Designing an antibody Fv against an Acinetobacter DUF190 protein

The target is a DUF190 domain-containing protein from an unclassified Acinetobacter, and the sequence used may be one domain of it: MQGYQITFYSQLSVTQEGIPIHRWLLDVAKKMNLRGATVVNGREGLDHRGKFHSAGFFEMVDQPVLIQFILTAQESEQLFAYLKEIELELFYVKLDVEFGVIGSGE

The site is mostly helical, taking in Val28, Lys31, Met32 and much of the stretch from Glu77 to Ile86, with Glu87 in a loop and Lys94 in a strand.

The binder is an Fv with a heavy chain (HC) and a light chain (LC), and it starts as: VH: EVQLQQSGAELARPGASVKLSCKASGYTSAVDLIQWVKQRPGQGLEWIGAIFLQFGTTRYIQNFKGKATLTADKSSSTAYMQLSSLASEDSAVYYCARTILTEDSHALEYWGQGTSVTVSS VL: DIVMTQSPASLSMAIGEKVTIRCITSTDISDEVNWYQQKPGEPPKLLISEKFTLKPGVPSRFSSSGYGTDFVFTIENMLSEDVADYYCLQSYRSPRTFGGGTKLEIK

A model of the two together, with the target as the first chain:
């Protein structure tokens, strides 16, 4: 199948509507019945503003987090239409991908 | 075919509340947005706010925060707007409009017939 | 909030003439302008959506152009059925905001 890998880059301390951003995005994925999303914890990073983030003992709340989706074009359009409407401000990367399930015939 | 069916005319006294309904039929989308517009007699169009029919997420213009409360019942595909503390300036026709969002389309595309609200002493 | 300044407030045109309505925005809205027609006793009807997209069933004599903060709506060869109120709407950011409207009449 043709579609997109979409990765949102954030930190554990970031919230949307009072909910940690990674949980909030998973809830959106569930409500939209999307193919799925994966949360990836980062060890350390410099964000696009040059701010350092770490999973160190005293900095666990500020730890880098990635939220990755694999979506069809239609699913991606629905997700971004929703996110644009609520005016979410979040750094992302969108890659063209081919995806599938080994053994399904799809 | 996409259709919106609005509730009937309301006559209310100052200080009361009314609850208007807007039922969507024909097509269902995860990003189905119901938007509300006020029009006083002989006046222009005034955007009030919007609600996601499936999510319940709301947006309001500042002047209607506290005046209007938007809710939705996704099982019946019905959006509601409650207007509180009614005053004479709330006498208007209230429209609902439906948007099936895309990245490039956020306009009020399909409109209900409007509900007349009259506030009299 | 984005202010939409629509002009003229009223316009009288003869059948067959070209109608021009303008909408100026307080901030750059790219091409996210929309145009509505409203006849007496009816809800508004979307004629042209974002990116100057003519909606199905709308005659090709209707068009729009512009970018950023300055937008124009045009009716070529006005007909009697075009007598209505016209509104611009920005859908670029929340809250959505309408222009003040233009009453179009036959001269």

Numbering runs sequentially along each chain. Binder residues are marked HC or LC, and unmarked residues are the target's. Each trial modifies the baseline, the best design so far. However plausible they look, the structures and binding effects here are computed, not measured.

1. Q: HC Val31 rests on the target's Gln78, HC Thr57 hydrogen-bonds to Tyr82, LC Glu32 forms a salt bridge with Lys84, and the LC Ser94 backbone bonds to Glu87. Is it neutral for binding to change HC Val31 to Leu, HC Thr57 to Arg, LC Glu32 to Asn and LC Ser94 to Ala?

A: No, it is predicted to be detrimental, and the baseline stands. HC Leu31 adds contact with Met32 and Tyr82, HC Arg57 pairs with Glu17, and LC Ala94 keeps the backbone bond. However, the hydrogen bond to Tyr82 is gone and LC Asn32 only grazes Lys84. Those polar losses may outweigh the gains.

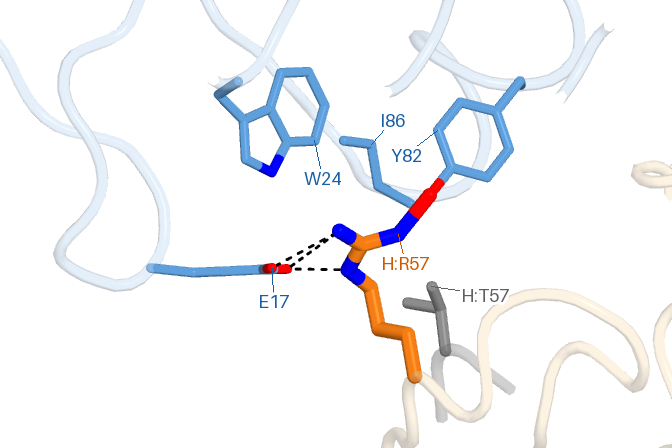
HC Thr57 to Arg (old side chain gray, new orange), with the target's Glu17, Trp24, Tyr82 and Ile86 in blue. Each close-up shows one of several predicted models, with close polar atoms joined by dashes; a bond that most other predictions lack is treated as absent in the text.

2. Q: LC Phe52, in CDR-L2, has no lasting contact with the target. Verdict on LC Phe52 to Gly?

A: Neutral in the prediction, so the baseline is unchanged. Glycine makes no steady contact either, and the ring appears to contribute little.

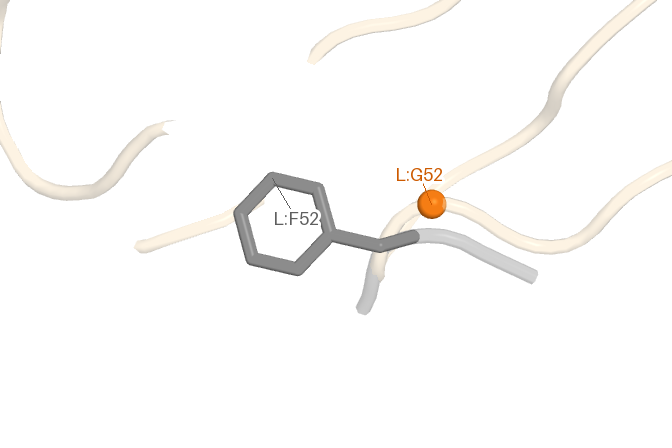
LC Phe52 to Gly, with no target residue near enough to draw.

3. Q: HC Arg59 lies against Ile86 and hydrogen-bonds to its backbone, while HC Leu101 touches Glu85. Would HC Arg59 to Lys with HC Leu101 to Tyr be worth keeping?

A: No, predicted binding declines. HC Lys59 still touches Ile86 but lacks the hydrogen bond, and HC Tyr101 meets Ala81 instead of Glu85. Either loss could be responsible.

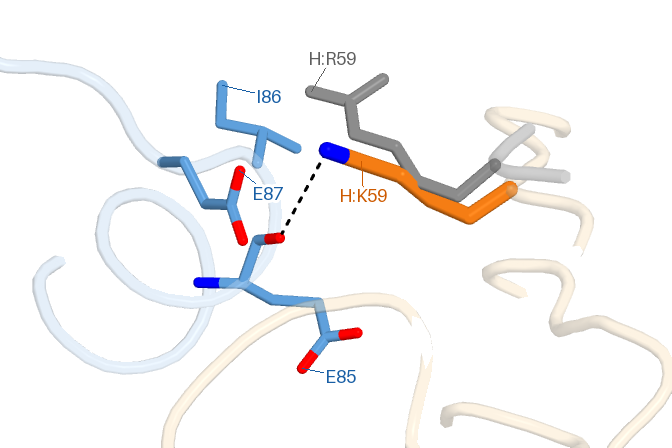
HC Arg59 to Lys, with the target's Glu85, Ile86 and Glu87.

4. Q: HC Phe55, in CDR-H2, sits against Lys31, Met32 and Tyr82. Will the target be bound less tightly after HC Phe55 to Leu?

A: No, more tightly according to the model, and this becomes the baseline. Leucine keeps the same partners. Elsewhere, HC Thr57 packs against Tyr82, HC Leu101 reaches Ala81 and the HC Glu103 backbone bonds to Glu77, although HC His106 loses its bond to Glu85. A smaller hydrophobic side chain may let the loops settle better than a rigid ring does.

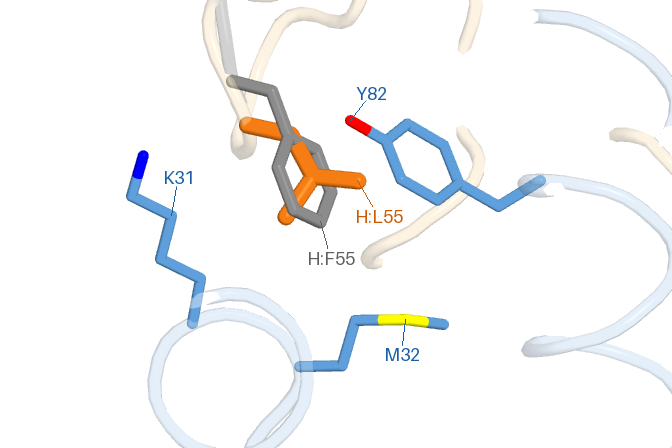
HC Phe55 to Leu, with the target's Lys31, Met32 and Tyr82.

5. Q: HC Val31 touches Gln78, HC Phe52 covers Tyr82 and Glu85, and HC Thr57 and HC Arg59 hydrogen-bond to Tyr82 and the Ile86 backbone, respectively. Is it deleterious to change HC Val31 to Thr, HC Phe52 to Ile, HC Thr57 to Tyr and HC Arg59 to Ile?

A: Yes, severely so in the prediction, and the set is dropped. HC Thr31 and HC Ile52 keep their partners, but HC Tyr57 turns to Glu17 and Ile86, and HC Ile59 has no side-chain donor for the Ile86 backbone. HC Ala30 and HC Leu55 also leave Met32. Remodelling so much of CDR-H2 probably disturbs the fit around Tyr82.

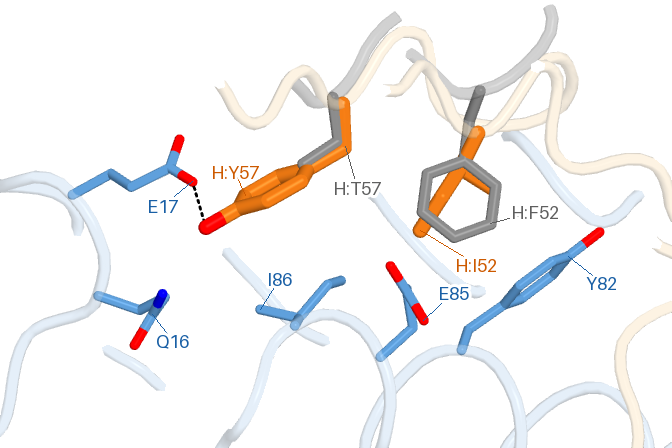
HC Thr57 to Tyr and HC Phe52 to Ile, with the target's Gln16, Glu17, Tyr82, Glu85 and Ile86.

6. Q: LC Tyr92 only brushes Lys84. Is LC Tyr92 to Gln a neutral change as far as binding goes?

A: Yes, it is computed to be neutral, and the baseline stays. Glutamine has no steady target contact, so the position looks peripheral. The HC Leu101 contact with Ala81 and the HC Glu103 backbone bond to Glu77 lapse without evident cost.

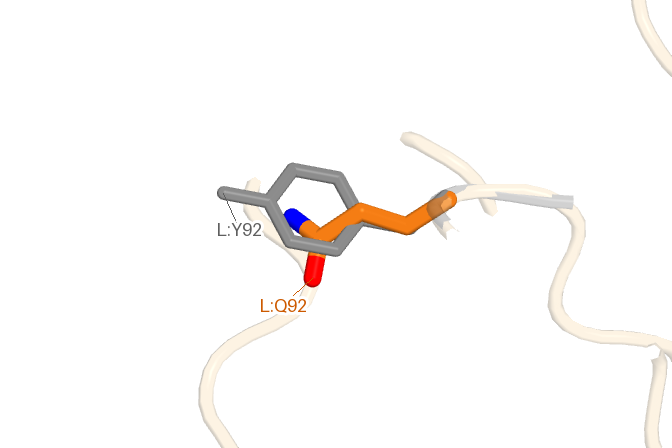
LC Tyr92 to Gln, with no target residue within drawing range.

7. Q: HC Ala30 touches Met32, HC His106 grazes Lys84, LC Glu32 pairs with that lysine, and LC Ser91 has no steady contact. Verdict on HC Ala30 to Pro, HC His106 to Phe, LC Glu32 to Tyr and LC Ser91 to Thr?

A: Beneficial in the prediction, and all four enter the baseline. HC Pro30 spans Met32 and Gln78, HC Phe106 lies against Lys84 and Glu85, and LC Tyr32 replaces the salt bridge with a hydrogen bond. LC Thr91 stays off the target. Rings can pack well on the carbon stems of lysine and glutamate, which may help, but no substitution can be credited alone.

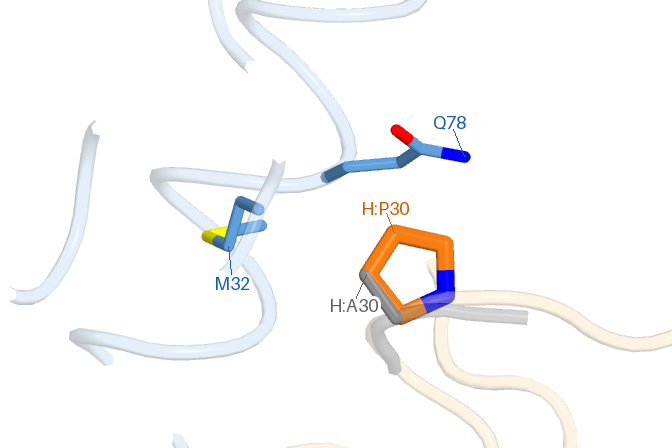
HC Ala30 to Pro, with the target's Met32 and Gln78.

8. Q: HC Arg59 now touches Ile86 and pairs with Glu87. HC Glu103 rests on Glu77 and Phe80, its backbone bonded to Lys84. If HC Arg59 to Lys and HC Glu103 to Met were adopted, would they be worth keeping?

A: Not especially; predicted binding barely changes, so neither is retained. HC Lys59 forms a salt bridge and a hydrogen bond with Glu85. HC Met103 extends its packing to Ala81 and Lys84, and its backbone bonds to Glu77 instead. Gains and losses may cancel.

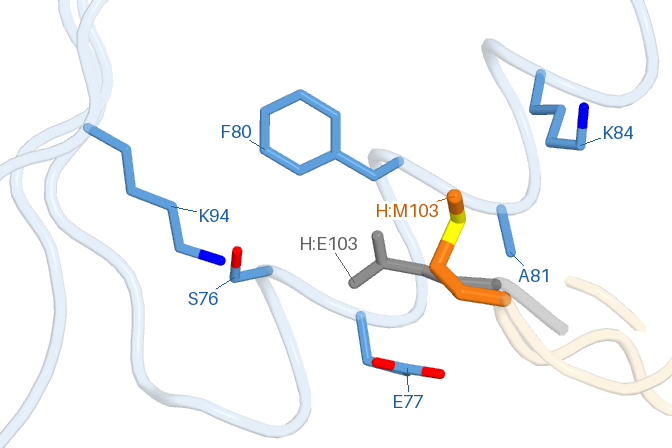
HC Glu103 to Met, with target residues including Glu77, Phe80, Ala81 and Lys84.

9. Q: HC Ser29 skims Gln78, and HC Glu103 contacts Glu77, Phe80 and Lys84. Will the target be bound less tightly after HC Ser29 to Trp and HC Glu103 to Thr?

A: Yes, much less tightly in the model, and both are discarded. HC Trp29 reaches Gln74, and HC Thr103 bonds to Glu77 and Lys84. Meanwhile HC Pro30 loses Met32, HC Val31 loses Tyr82 and HC Arg59 loses Glu87. The bulky tryptophan may displace CDR-H1, though the threonine could share the blame.

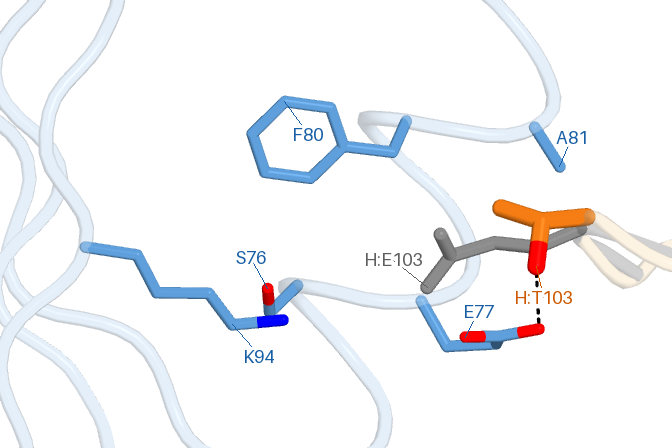
HC Glu103 to Thr, with target residues including Glu77, Phe80 and Ala81.

10. Q: HC Pro30 sits on Met32 and Gln78, while HC Leu108 makes no steady contact. Is HC Pro30 to Thr with HC Leu108 to Met deleterious to binding?

A: Yes, it is predicted to be deleterious, and the baseline holds. HC Thr30 scarcely reaches either partner, and HC Met108 remains off the target. HC Val31 again loses Tyr82, and HC Arg59 loses Glu87. Proline's rigidity may help position CDR-H1.

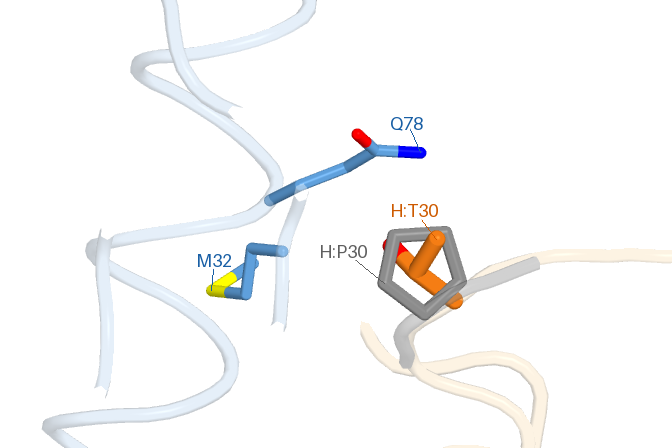
HC Pro30 to Thr, with the target's Met32 and Gln78.

11. Q: HC Glu103 contacts Glu77, Phe80 and Lys84, and LC Arg93 only grazes Glu87. Is HC Glu103 to Met with LC Arg93 to Ile neutral for binding?

A: No, it is computed to be detrimental and is not kept. HC Met103 packs as in trial 8, and LC Ile93 lies against Glu87, so the contacts do not explain the decline. Removing a positive charge near the acidic Glu87 is one possible cause.

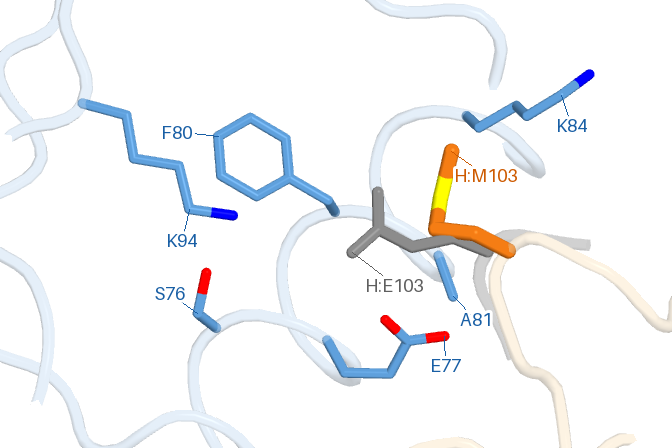
HC Glu103 to Met, with Glu77, Phe80, Ala81 and Lys84 among the target residues shown.

12. Q: HC Ser29 skims Gln78, HC Pro30 touches Met32 and Gln78, HC Val31 touches Gln78 and Tyr82, and HC Leu101 covers Ala81 and Glu85. Verdict on HC Ser29 to Arg, HC Pro30 to Ala, HC Val31 to Ala and HC Leu101 to Lys?

A: Strongly detrimental in the prediction, so the baseline remains. The model cannot place this variant reliably, and its contacts are unknown. Trimming nonpolar side chains while adding charges plausibly undermines the packing along the helix.

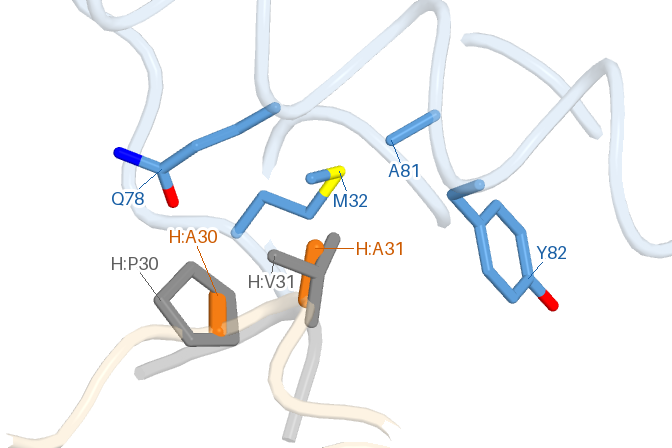
HC Val31 to Ala and HC Pro30 to Ala, with the target's Met32, Gln78, Ala81 and Tyr82.

13. Q: HC Pro30 packs against Met32 and Gln78, and the LC Ser94 backbone bonds to Glu87. Would HC Pro30 to Met with LC Ser94 to Lys be worth keeping?

A: No, modelled binding declines. LC Lys94 keeps its backbone bond and adds a bond to the Glu85 backbone, but HC Met30 only brushes Lys31, Met32 and Gln78. HC Val31 and HC Thr57 lose their packing on Tyr82, and HC Arg59 loses Glu87. The resemblance to trial 10 suggests that losing the proline is costly.

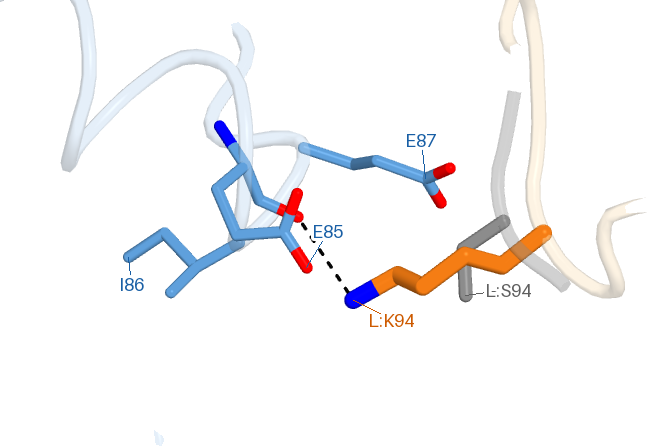
LC Ser94 to Lys, with the target's Glu85, Ile86 and Glu87.

14. Q: HC Leu55 touches Lys31, Met32 and Tyr82, while LC Pro95 has no steady contact. Will the target be bound less tightly after HC Leu55 to Met and LC Pro95 to Ala?

A: No, more tightly in the prediction, and both join the baseline. HC Met55 keeps the same partners. LC Ala95 stays off the target, but its neighbour LC Ser94 gains hydrogen bonds to Glu85 and packing on Glu87. Methionine may mould better to its patch, or alanine may free CDR-L3; the trial cannot separate the two.

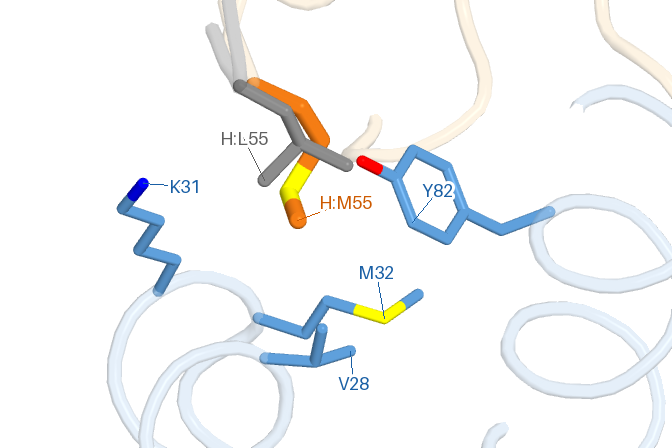
HC Leu55 to Met, with the target's Val28, Lys31, Met32 and Tyr82.

15. Q: HC Phe106, in CDR-H3, lies against Lys84 and Glu85. Is HC Phe106 to Asp deleterious to binding?

A: Yes, it is predicted to be deleterious, so phenylalanine stays. Aspartate gives up the ring's packing and puts a negative charge beside Glu85, while LC Ser94 loses its bonds to that glutamate. Repulsion and lost packing probably both contribute.

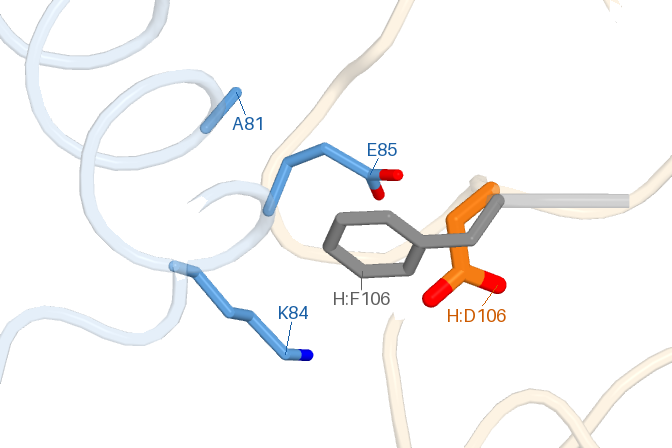
HC Phe106 to Asp, with the target's Ala81, Lys84 and Glu85.

The best design comes from trial 14, with a confidently modelled interface and far better predicted binding than the start. It carries HC Ala30 to Pro, HC Phe55 to Met, HC His106 to Phe, LC Glu32 to Tyr, LC Ser91 to Thr and LC Pro95 to Ala: VH: EVQLQQSGAELARPGASVKLSCKASGYTSPVDLIQWVKQRPGQGLEWIGAIFLQMGTTRYIQNFKGKATLTADKSSSTAYMQLSSLASEDSAVYYCARTILTEDSFALEYWGQGTSVTVSS VL: DIVMTQSPASLSMAIGEKVTIRCITSTDISDYVNWYQQKPGEPPKLLISEKFTLKPGVPSRFSSSGYGTDFVFTIENMLSEDVADYYCLQTYRSARTFGGGTKLEIK

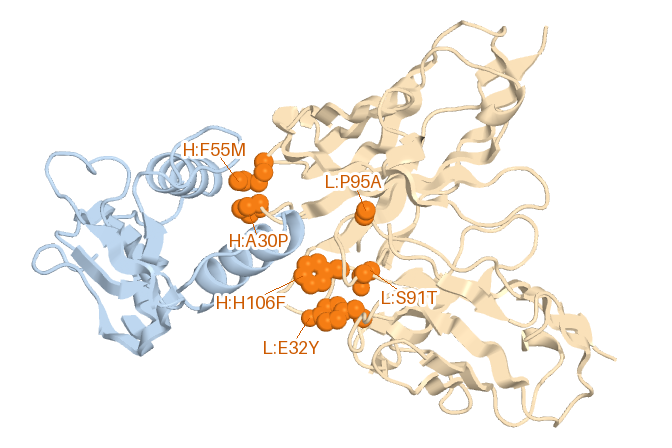
The final complex, with the target pale blue, the binder pale orange and side chains that differ from the start as orange spheres.

What does this target want from a binder? Around Met32, Gln78 and Tyr82, the predictions favor nonpolar packing: proline at HC 30, valine at HC 31, phenylalanine at HC 52, and methionine or leucine rather than phenylalanine at HC 55. HC Thr57 and HC Arg59 add hydrogen bonds to Tyr82 and the Ile86 backbone, while HC Thr102 and HC Glu103 lie against Glu77.

Around Lys84 and Glu85, they favor hydrophobic cover from HC Leu101 and HC Phe106, together with polar partners: LC Tyr32 for Lys84, and LC Ser94 and a salt bridge from LC Arg96 for Glu85. LC 52 and LC 92 appear to matter little.

The clearest thing to avoid is an acidic side chain at HC 106, beside Glu85. The predictions also disfavor designs with bulky residues at HC 29 or HC 57, or with HC Pro30 replaced, though these were only tried alongside other substitutions.